Side-chain replacements in a nanobody against a DUF3168 protein

The target was a DUF3168 domain-containing protein from Pseudomonadota, with this sequence: MSAERSFHAALLAGLRAGLGAQVNAIVQGPSATAAAPYVELGELLAGDWSTKDAAGRELRSLVLIRDGSDVPDRAQALGDAAEAALSSLGPALGDWRLVSLVLIRRRLVRERPGWLVLLEHRARLLAG

The starting nanobody, numbered sequentially and not by an antibody scheme, was: QVQLQESGGGLVQAGGSLRLSCAASRSLSSTSWLNWYRQPPGMQRELVATIYFIGLKMYADSVKGRFTISRDRARNTVYLQMNSLKPEDTGVYYCNAEVDQGGDSPLDEYWGQGTQVTVSS

Co-folded model of the target and the binder:
Amino acid sequence: MSAERSFHAALLAGLRAGLGAQVNAIVQGPSATAAAPYVELGELLAGDWSTKDAAGRELRSLVLIRDGSDVPDRAQALGDAAEAALSSLGPALGDWRLVSLVLIRRRLVRERPGWLVLLEHRARLLAG
Amino acid sequence: QVQLQESGGGLVQAGGSLRLSCAASRSLSSTSWLNWYRQPPGMQRELVATIYFIGLKMYADSVKGRFTISRDRARNTVYLQMNSLKPEDTGVYYCNAEVDQGGDSPLDEYWGQGTQVTVSS
């Protein structure tokens, strides 16, 4: 299984375990039918991160959390829970080892109705 | 180092249109987040639009449907098309780039000098 597929599966499983009871859905890509609060996994961006001794991949992920409240408090709390859930991923992801997972950016955006929290992470994986 | 230079601001009547440009001094990585901010008179700077590395575009609620962010990679330029302008759109508009250099270093953040947009009633 590719690093991308292994990481995507782990990301989804981690979010379900950490936030599944708090949100109405965790979806892959845009959803016309999901009711807030919900989590959307954005498309992964992948690149080579091989070392001299091992195949490696660098992945960039975007997690979107949407909440319908007039105030941002629940969206922010769900963002905190998502960060916590992702901090527990790995290290073994099938044939791949998660070497690092770093929060690059977090942004709160006003949407009408509600709020959006964006989380961007960088993952680095090595084969073995 | 990245230098960002905005252009296209000016005085326009309500209902009019302007197109802002932001030229980058060099090509930016595909993982760069490119933003437009504005600072209304007497107010704090606020995010107006973002274009993300996967082509996702985000807009402040106050400008949705009226403003469009776009990127021309060949010209290293980001645009903000502003239609149906209102007096409350008046302010200084800033281009901003958030660039991940690929290491363990903090993100580099670059700002333009700003361009004035004035919308008269």

Every structure and binding outcome described here was predicted by computation, and none was measured.

In the first step, the binder received glycine in place of Ile54 and serine in place of Glu98, and predicted binding was reduced. Glu98, in CDR3, had formed salt bridges with the target's Arg105 and Arg107, while Ile54, in CDR2, had only grazed the target. The variant could not be placed reliably, so its contacts were unknown. Taking a negative charge away from those arginines was a plausible cost, although the glycine may have contributed. The starting design remained the parent sequence, the one on which the next step was built.

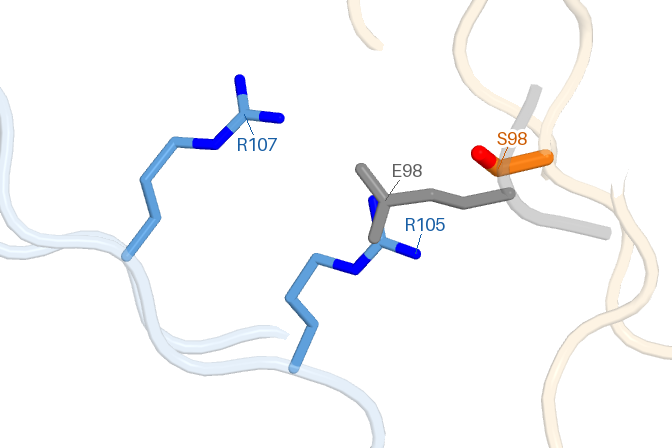
Serine (orange) in place of the binder's Glu98 (gray), with the target's Arg105 and Arg107 in blue. The close-ups each come from a single predicted structure, whose polar contacts are dashed; the text goes by what most predictions agree on, which may be fewer bonds.

The second step put arginine in place of Thr31, leucine in place of Phe53, tryptophan in place of Tyr59 and glutamate in place of Asp104, a set predicted to be deleterious. In the parent sequence, Thr31 of CDR1 had rested against the target's Arg60, and Phe53 of CDR2 against its Leu45, Arg60 and Glu120. Asp104 had paired with target Arg122, and Tyr59 had no lasting contact. No dependable model of the new complex emerged. Repulsion from Arg60 or the loss of the aromatic ring could have been responsible, and the whole set was dropped.

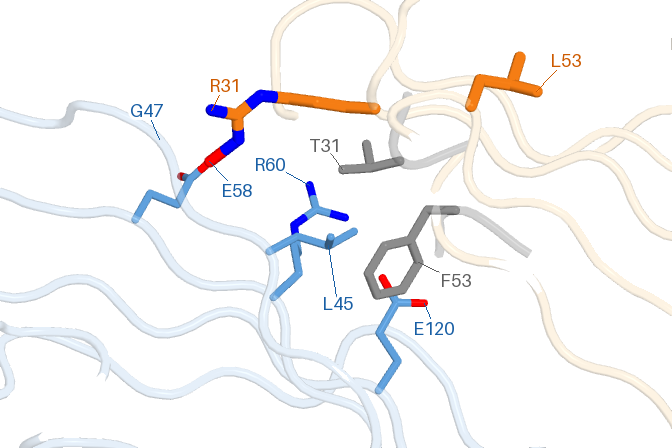
Arginine in place of Thr31 and leucine in place of Phe53, with target residues Leu45, Glu58, Arg60 and Glu120.

Next came leucine in place of Tyr52, leucine in place of Phe53 and tyrosine in place of Leu107, which together were predicted to be damaging. Tyr52 had lain on the target's Leu62 and Leu118, and Leu107, in CDR3, on its Ile104 and Arg105. Again the binding geometry was uncertain, and nothing was kept. Both variants lacking Phe53 had now fared poorly, which suggested that its broad ring suited this surface, though neither changed it alone.

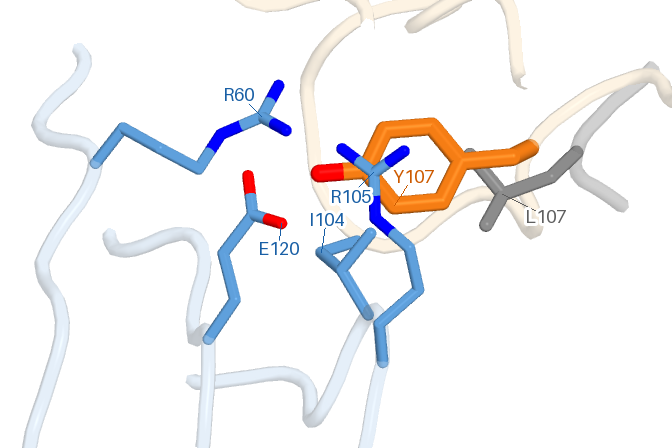
Tyrosine in place of Leu107, laid onto the parent's pose, with target residues Arg60, Ile104, Arg105 and Glu120.

With proline in place of Gly102, in CDR3, predicted binding was essentially unchanged. The glycine backbone had made a hydrogen bond to the target's Arg124, whereas the proline had no persistent contact. Either that bond was worth little or a stiffer loop made up for it. The parent sequence kept its glycine.

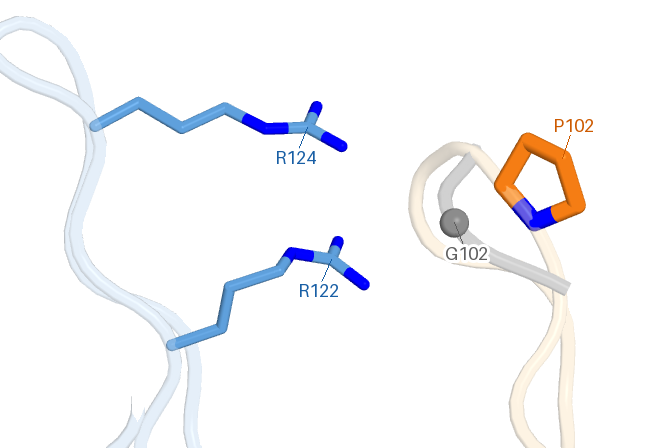
Proline in place of Gly102, with the target's Arg122 and Arg124.

Isoleucine in place of Leu107 improved predicted binding. Like the leucine, it sat against the target's Ile104 and Arg105, and nearby the backbone of binder Gly103 gained a hydrogen bond to target Arg124. Isoleucine branches closer to the backbone, so it may have steadied CDR3 while preserving the hydrophobic contact. This variant became the parent sequence.

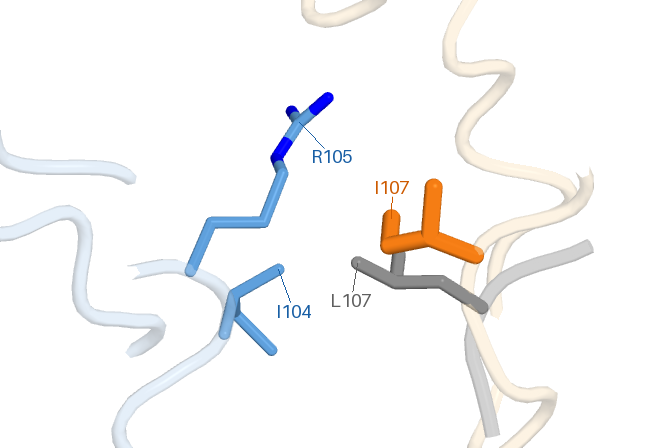
Isoleucine in place of Leu107, beside the target's Ile104 and Arg105.

The sixth step combined threonine in place of Tyr52 with serine in place of Asp104, and it was predicted to be beneficial. Both positions actually gave up contacts. Threonine only brushed the target's Leu62, where tyrosine had covered Leu62 and Leu118, and serine lost the aspartate's salt bridges to target Arg122 and Arg124. However, the binder's Ile54 and Leu56 settled onto target Leu62 and Leu118 respectively, and its Asp100 paired with Arg122. Perhaps removing the bulky ring let the aliphatic neighbors reach the leucine patch. Both replacements were carried forward, their separate effects unknown.

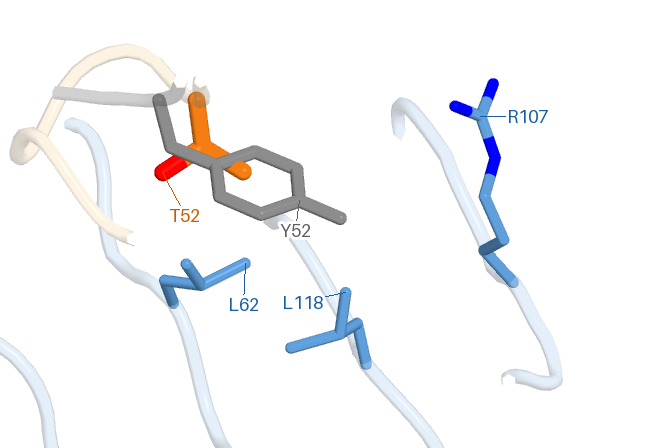
Threonine in place of Tyr52, with target residues Leu62, Arg107 and Leu118.

The binder then took alanine in place of Ser30, lysine in place of Thr31, aspartate in place of Gly102 and phenylalanine in place of Gly103. Predicted binding was reduced. The lysine gained a salt bridge to the target's Glu58 and contact with its Leu45, but brought a positive charge close to its Arg60. The aspartate lost the backbone hydrogen bond to target Arg124, the phenylalanine found no stable partner, and the alanine changed little. Charge repulsion would also fit the earlier arginine at position 31, though both came with other replacements. The parent sequence stood.

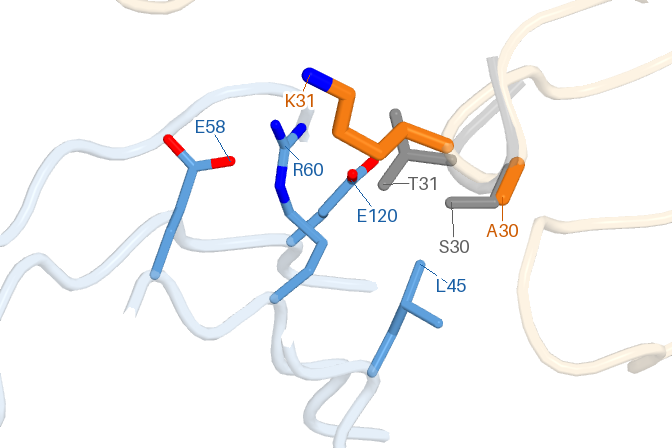
Lysine in place of Thr31 and alanine in place of Ser30, with the target's Leu45, Glu58, Arg60 and Glu120.

Proline in place of Leu56, in CDR2, was predicted to be severely damaging. The leucine had leaned on the target's Leu118, and the variant had no trustworthy bound arrangement. Proline both shortens the hydrophobic reach and constrains the backbone, so it may have distorted the stretch of CDR2 facing the leucine patch. It was discarded.

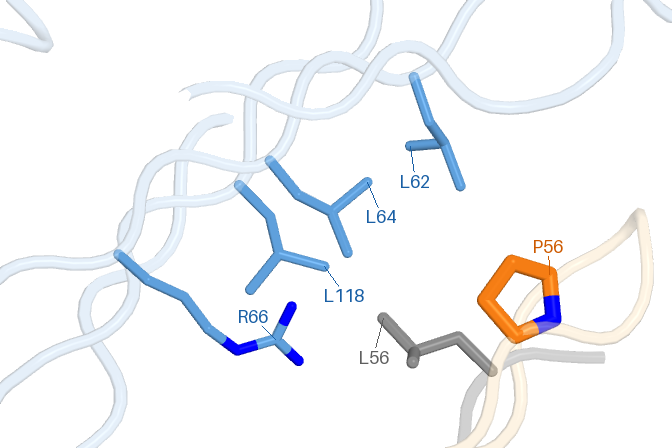
Proline in place of Leu56, with target residues Leu62, Leu64, Arg66 and Leu118.

With valine in place of Asn35, at the end of CDR1, predicted binding was greatly reduced. The asparagine had made only marginal contact with the target's Arg107, and the valine variant could not be positioned with confidence. So light a contact did not explain so large a loss. The polar side chain may have supported the binder's own structure, and the parent sequence retained it.

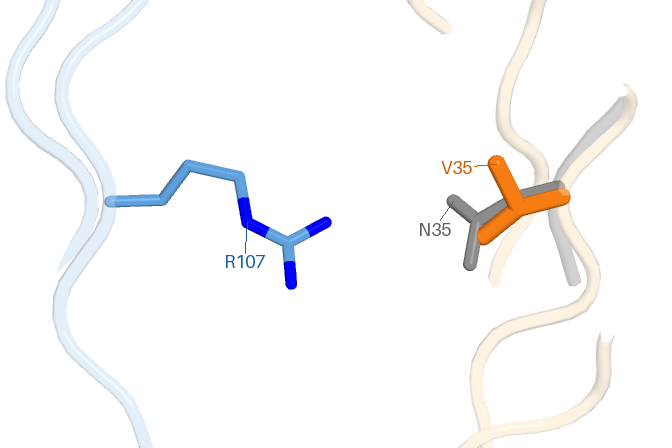
Valine in place of Asn35, laid onto the parent's pose, with the target's Arg107.

The tenth step, proline in place of Val99 and threonine in place of Ser105, was predicted to be deleterious. Neither CDR3 position engaged the target consistently, before or after. Elsewhere, the binder's Trp33, Thr52 and Phe53 gained packing, but its Asp100 lost the salt bridge to target Arg122. An altered loop shape was one possible cause, and the pair was left behind.

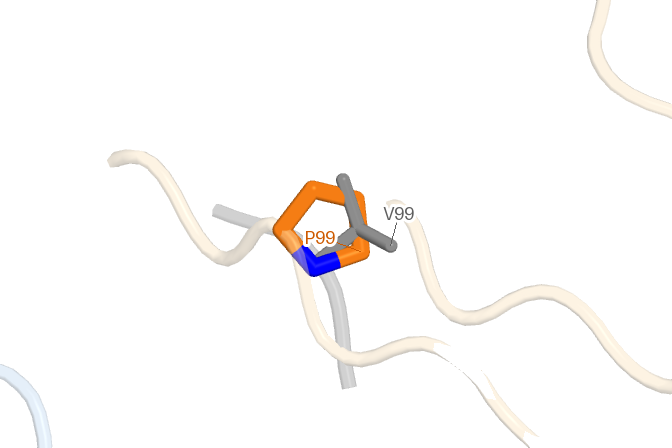
Proline in place of Val99, with no target residue near enough to be drawn.

Alanine in place of Ser32, together with isoleucine in place of Met58, was predicted to be advantageous. Position 32, in CDR1, had no regular contact in either form. In CDR2, the methionine had reached the target's Val109 and Leu118, while the isoleucine kept only Val109. Meanwhile binder Thr52 closed onto target Leu62, and binder Phe53 onto target Ser61. The loops may have seated better against the target's strands, though neither replacement could be credited alone. Both entered the parent sequence.

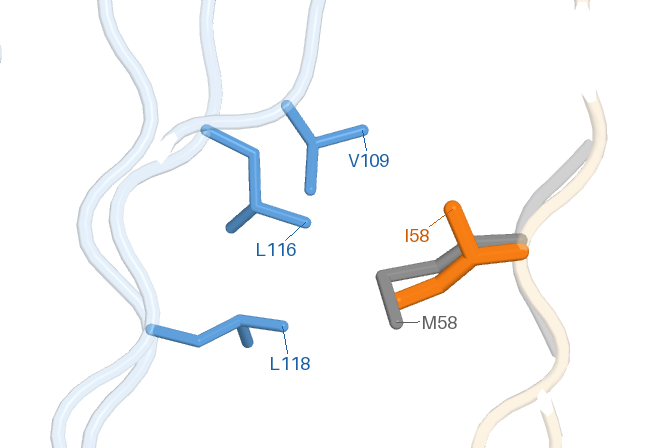
Isoleucine in place of Met58, with target residues Val109, Leu116 and Leu118.

When asparagine was put in place of Thr50 and tyrosine in place of Gly102, predicted binding was reduced. Position 50, in CDR2, stayed at the fringe of the target's Arg107, and the tyrosine merely skimmed target Arg124, to which the glycine had been hydrogen bonded. The binder's Leu56 lost its hold on target Leu118, and its Asp100 lost the bridge to Arg122. New contacts from binder Trp33, Asn35 and Ile58 apparently did not compensate, and neither replacement was kept.

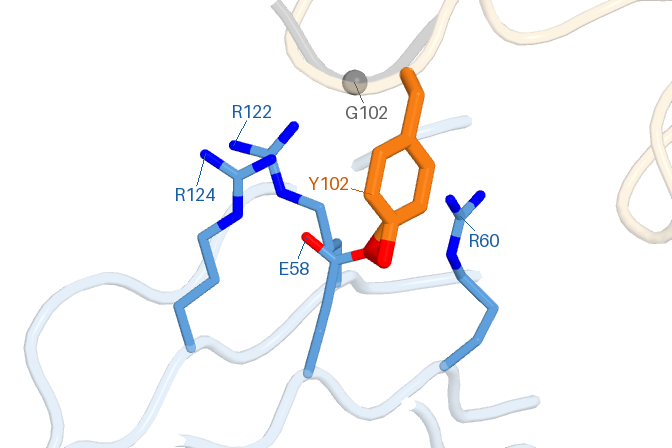
Tyrosine in place of Gly102, with the target's Glu58, Arg60, Arg122 and Arg124.

The thirteenth step paired proline in place of Gly102 with glutamine in place of Glu109, and was predicted to be neutral. As before, the proline gave up the backbone hydrogen bond to target Arg124 at no evident cost. Binder position 109 had no settled contact with or without its charge. The parent sequence stayed as it was.

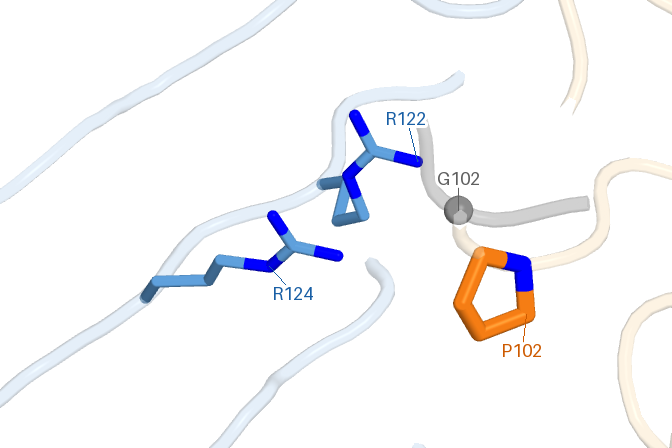
Proline in place of Gly102, shown with target residues Arg122 and Arg124.

Tyrosine in place of Ser30 and asparagine in place of Asp100 reduced predicted binding. The tyrosine made fuller contact with the target's Leu45 than serine had. The asparagine still lay against target Ile104, but offered only a hydrogen bond to Arg60, where aspartate had formed salt bridges with Arg60 and Arg122. Binder Thr31 also lost its backbone hydrogen bond to target Arg105. Removing a charge among so many arginines seemed the likelier cause, although the tyrosine could have shifted CDR1. The pair was set aside.

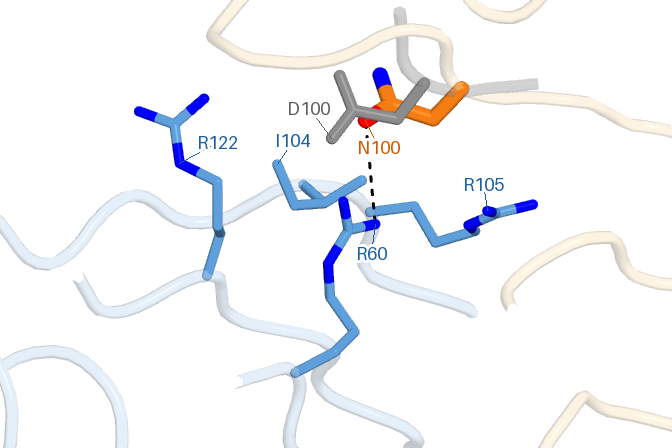
Asparagine in place of Asp100, with the target's Arg60, Ile104, Arg105 and Arg122.

The next step brought valine in place of Leu56, aspartate in place of Pro106 and glutamine in place of Glu109, and predicted binding was improved. The leucine had by now been resting on the target's Leu64 and Leu118. The valine sat on Leu62 instead, and binder Ile54 gained contact with target Gly42. Unlike proline, valine presumably offered a compact hydrophobic group without disturbing the backbone. The two CDR3 replacements made no sustained contact, but indirect effects could not be excluded. Binder Phe53 lost target Ser61 and binder Asp100 lost its bridge to Arg122, so that bridge alone did not decide outcomes. All three replacements joined the parent sequence.

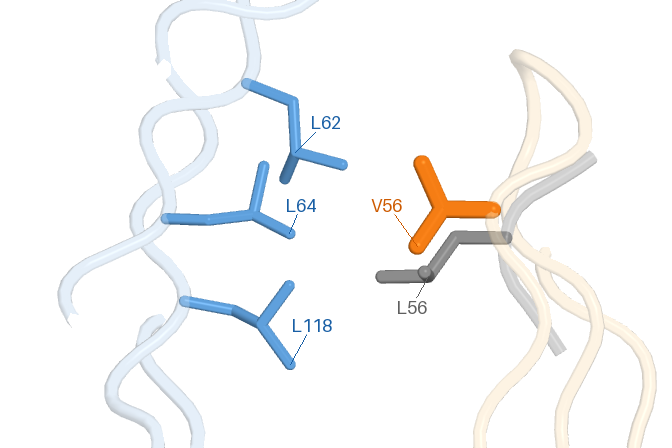
Valine in place of Leu56, with target residues Leu62, Leu64 and Leu118.

Threonine in place of Lys57 and isoleucine in place of Val99 were predicted to be tolerated, with no clear gain or loss. Neither the CDR2 site nor the CDR3 site held a contact with the target in either version, which fitted that result. They were not carried into the next step.

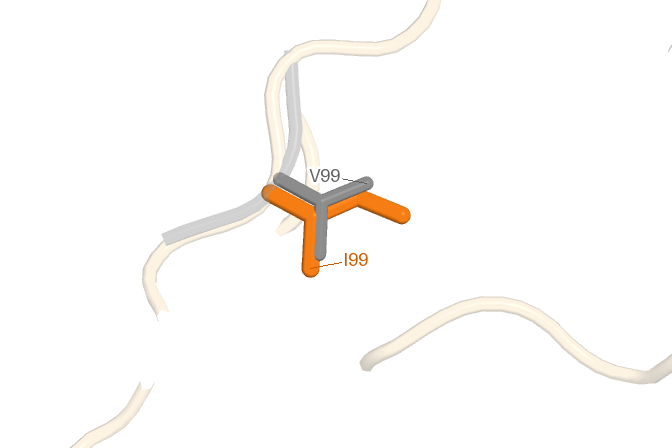
Isoleucine in place of Val99, with no target residue within drawing distance.

Aspartate in place of Ser104 restored the starting residue and left predicted binding about the same. The serine had lightly touched the target's Leu103 and Ile104, and the aspartate only approached its Arg122, without recovering the former salt bridges. Negative charge seemed to offer little unless it was positioned to pair. Serine stayed in the parent sequence.

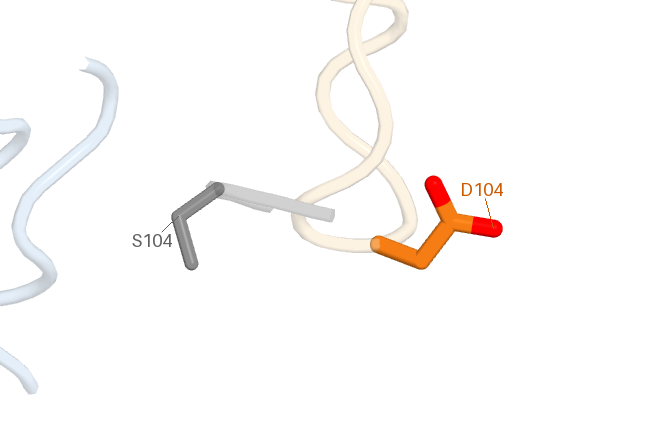
Aspartate in place of Ser104, with the parent laid onto the variant's pose and no target residue close enough to be drawn.

Then came isoleucine in place of Val99, arginine in place of Gln101, proline in place of Gly102 and aspartate in place of Gly103, a combination predicted to be beneficial. The new aspartate formed a salt bridge with the target's Arg124, where glycine had only brushed Ile104 and Arg122. The arginine, unlike the glutamine, bonded to target Arg122 through its backbone, and the proline kept the glycine's backbone bond to Arg122 while adding Arg124. The isoleucine just reached target Arg105. In addition, the binder's Asp100 regained its bridge to Arg122, its Ser104 backbone bonded to the same residue, and its Ile107 settled against Arg105. Since the isoleucine and proline had appeared in neutral steps, the gain probably depended on the other two or on the reshaped loop as a whole. All four were kept.

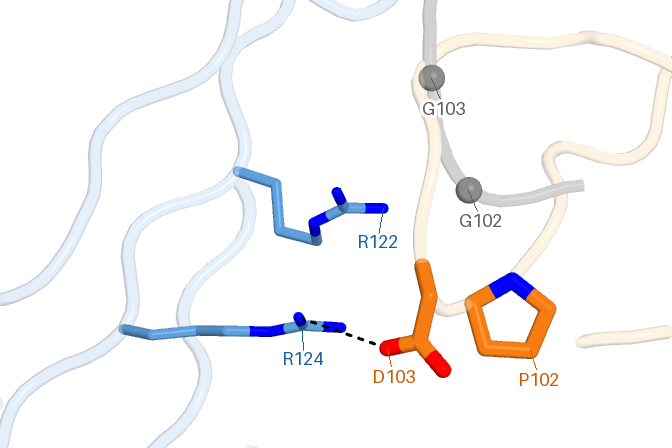
Proline in place of Gly102 and aspartate in place of Gly103, with the target's Arg122 and Arg124.

That variant was the best overall, with predicted binding greatly improved over the start. Its sequence was: QVQLQESGGGLVQAGGSLRLSCAASRSLSSTAWLNWYRQPPGMQRELVATITFIGVKIYADSVKGRFTISRDRARNTVYLQMNSLKPEDTGVYYCNAEIDRPDSSDIDQYWGQGTQVTVSS

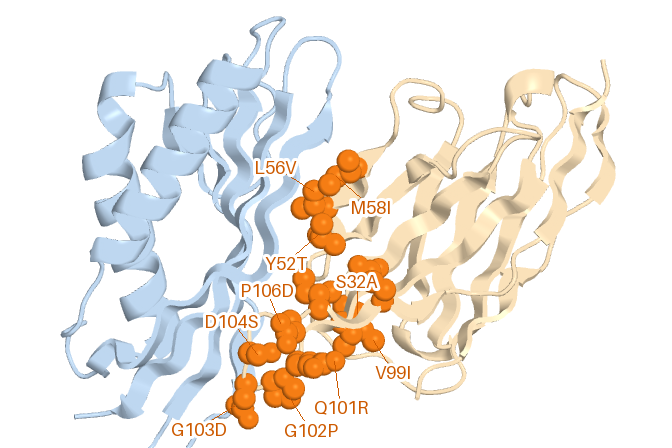
The whole final complex, with the target in pale blue, the binder in pale orange and the side chains that differ from the start as orange spheres.

Taken together, the predictions favored a binder that met the target's arginines with well-placed acids and backbone hydrogen bonds. In CDR3, Glu98 paired with target Arg107, Asp100 with Arg60, Arg105 and Arg122, and Asp103 with Arg124, while framework Asp61 paired with target Arg112. The backbone of binder residues 101, 102 and 104 held target Arg122, and that of Thr31 held Arg105.

For the hydrophobic face of the target's strands, the favored designs kept aromatic rings at binder positions 33 and 53, with Trp33 also hydrogen bonded to target Glu120. Around these, the predictions favored compact, branched side chains: Thr52, Ile54 and Val56 on the target's Leu62, Ile58 on its Val109 and Leu118, and Ile107 on its Ile104 and Arg105.

The predictions argued most clearly against proline at binder position 56 and valine in place of Asn35. Less certainly, because those replacements came in groups, they also disfavored neutralizing Glu98 or Asp100, trading Phe53 for leucine, and putting a positive charge at position 31 beside the target's Arg60.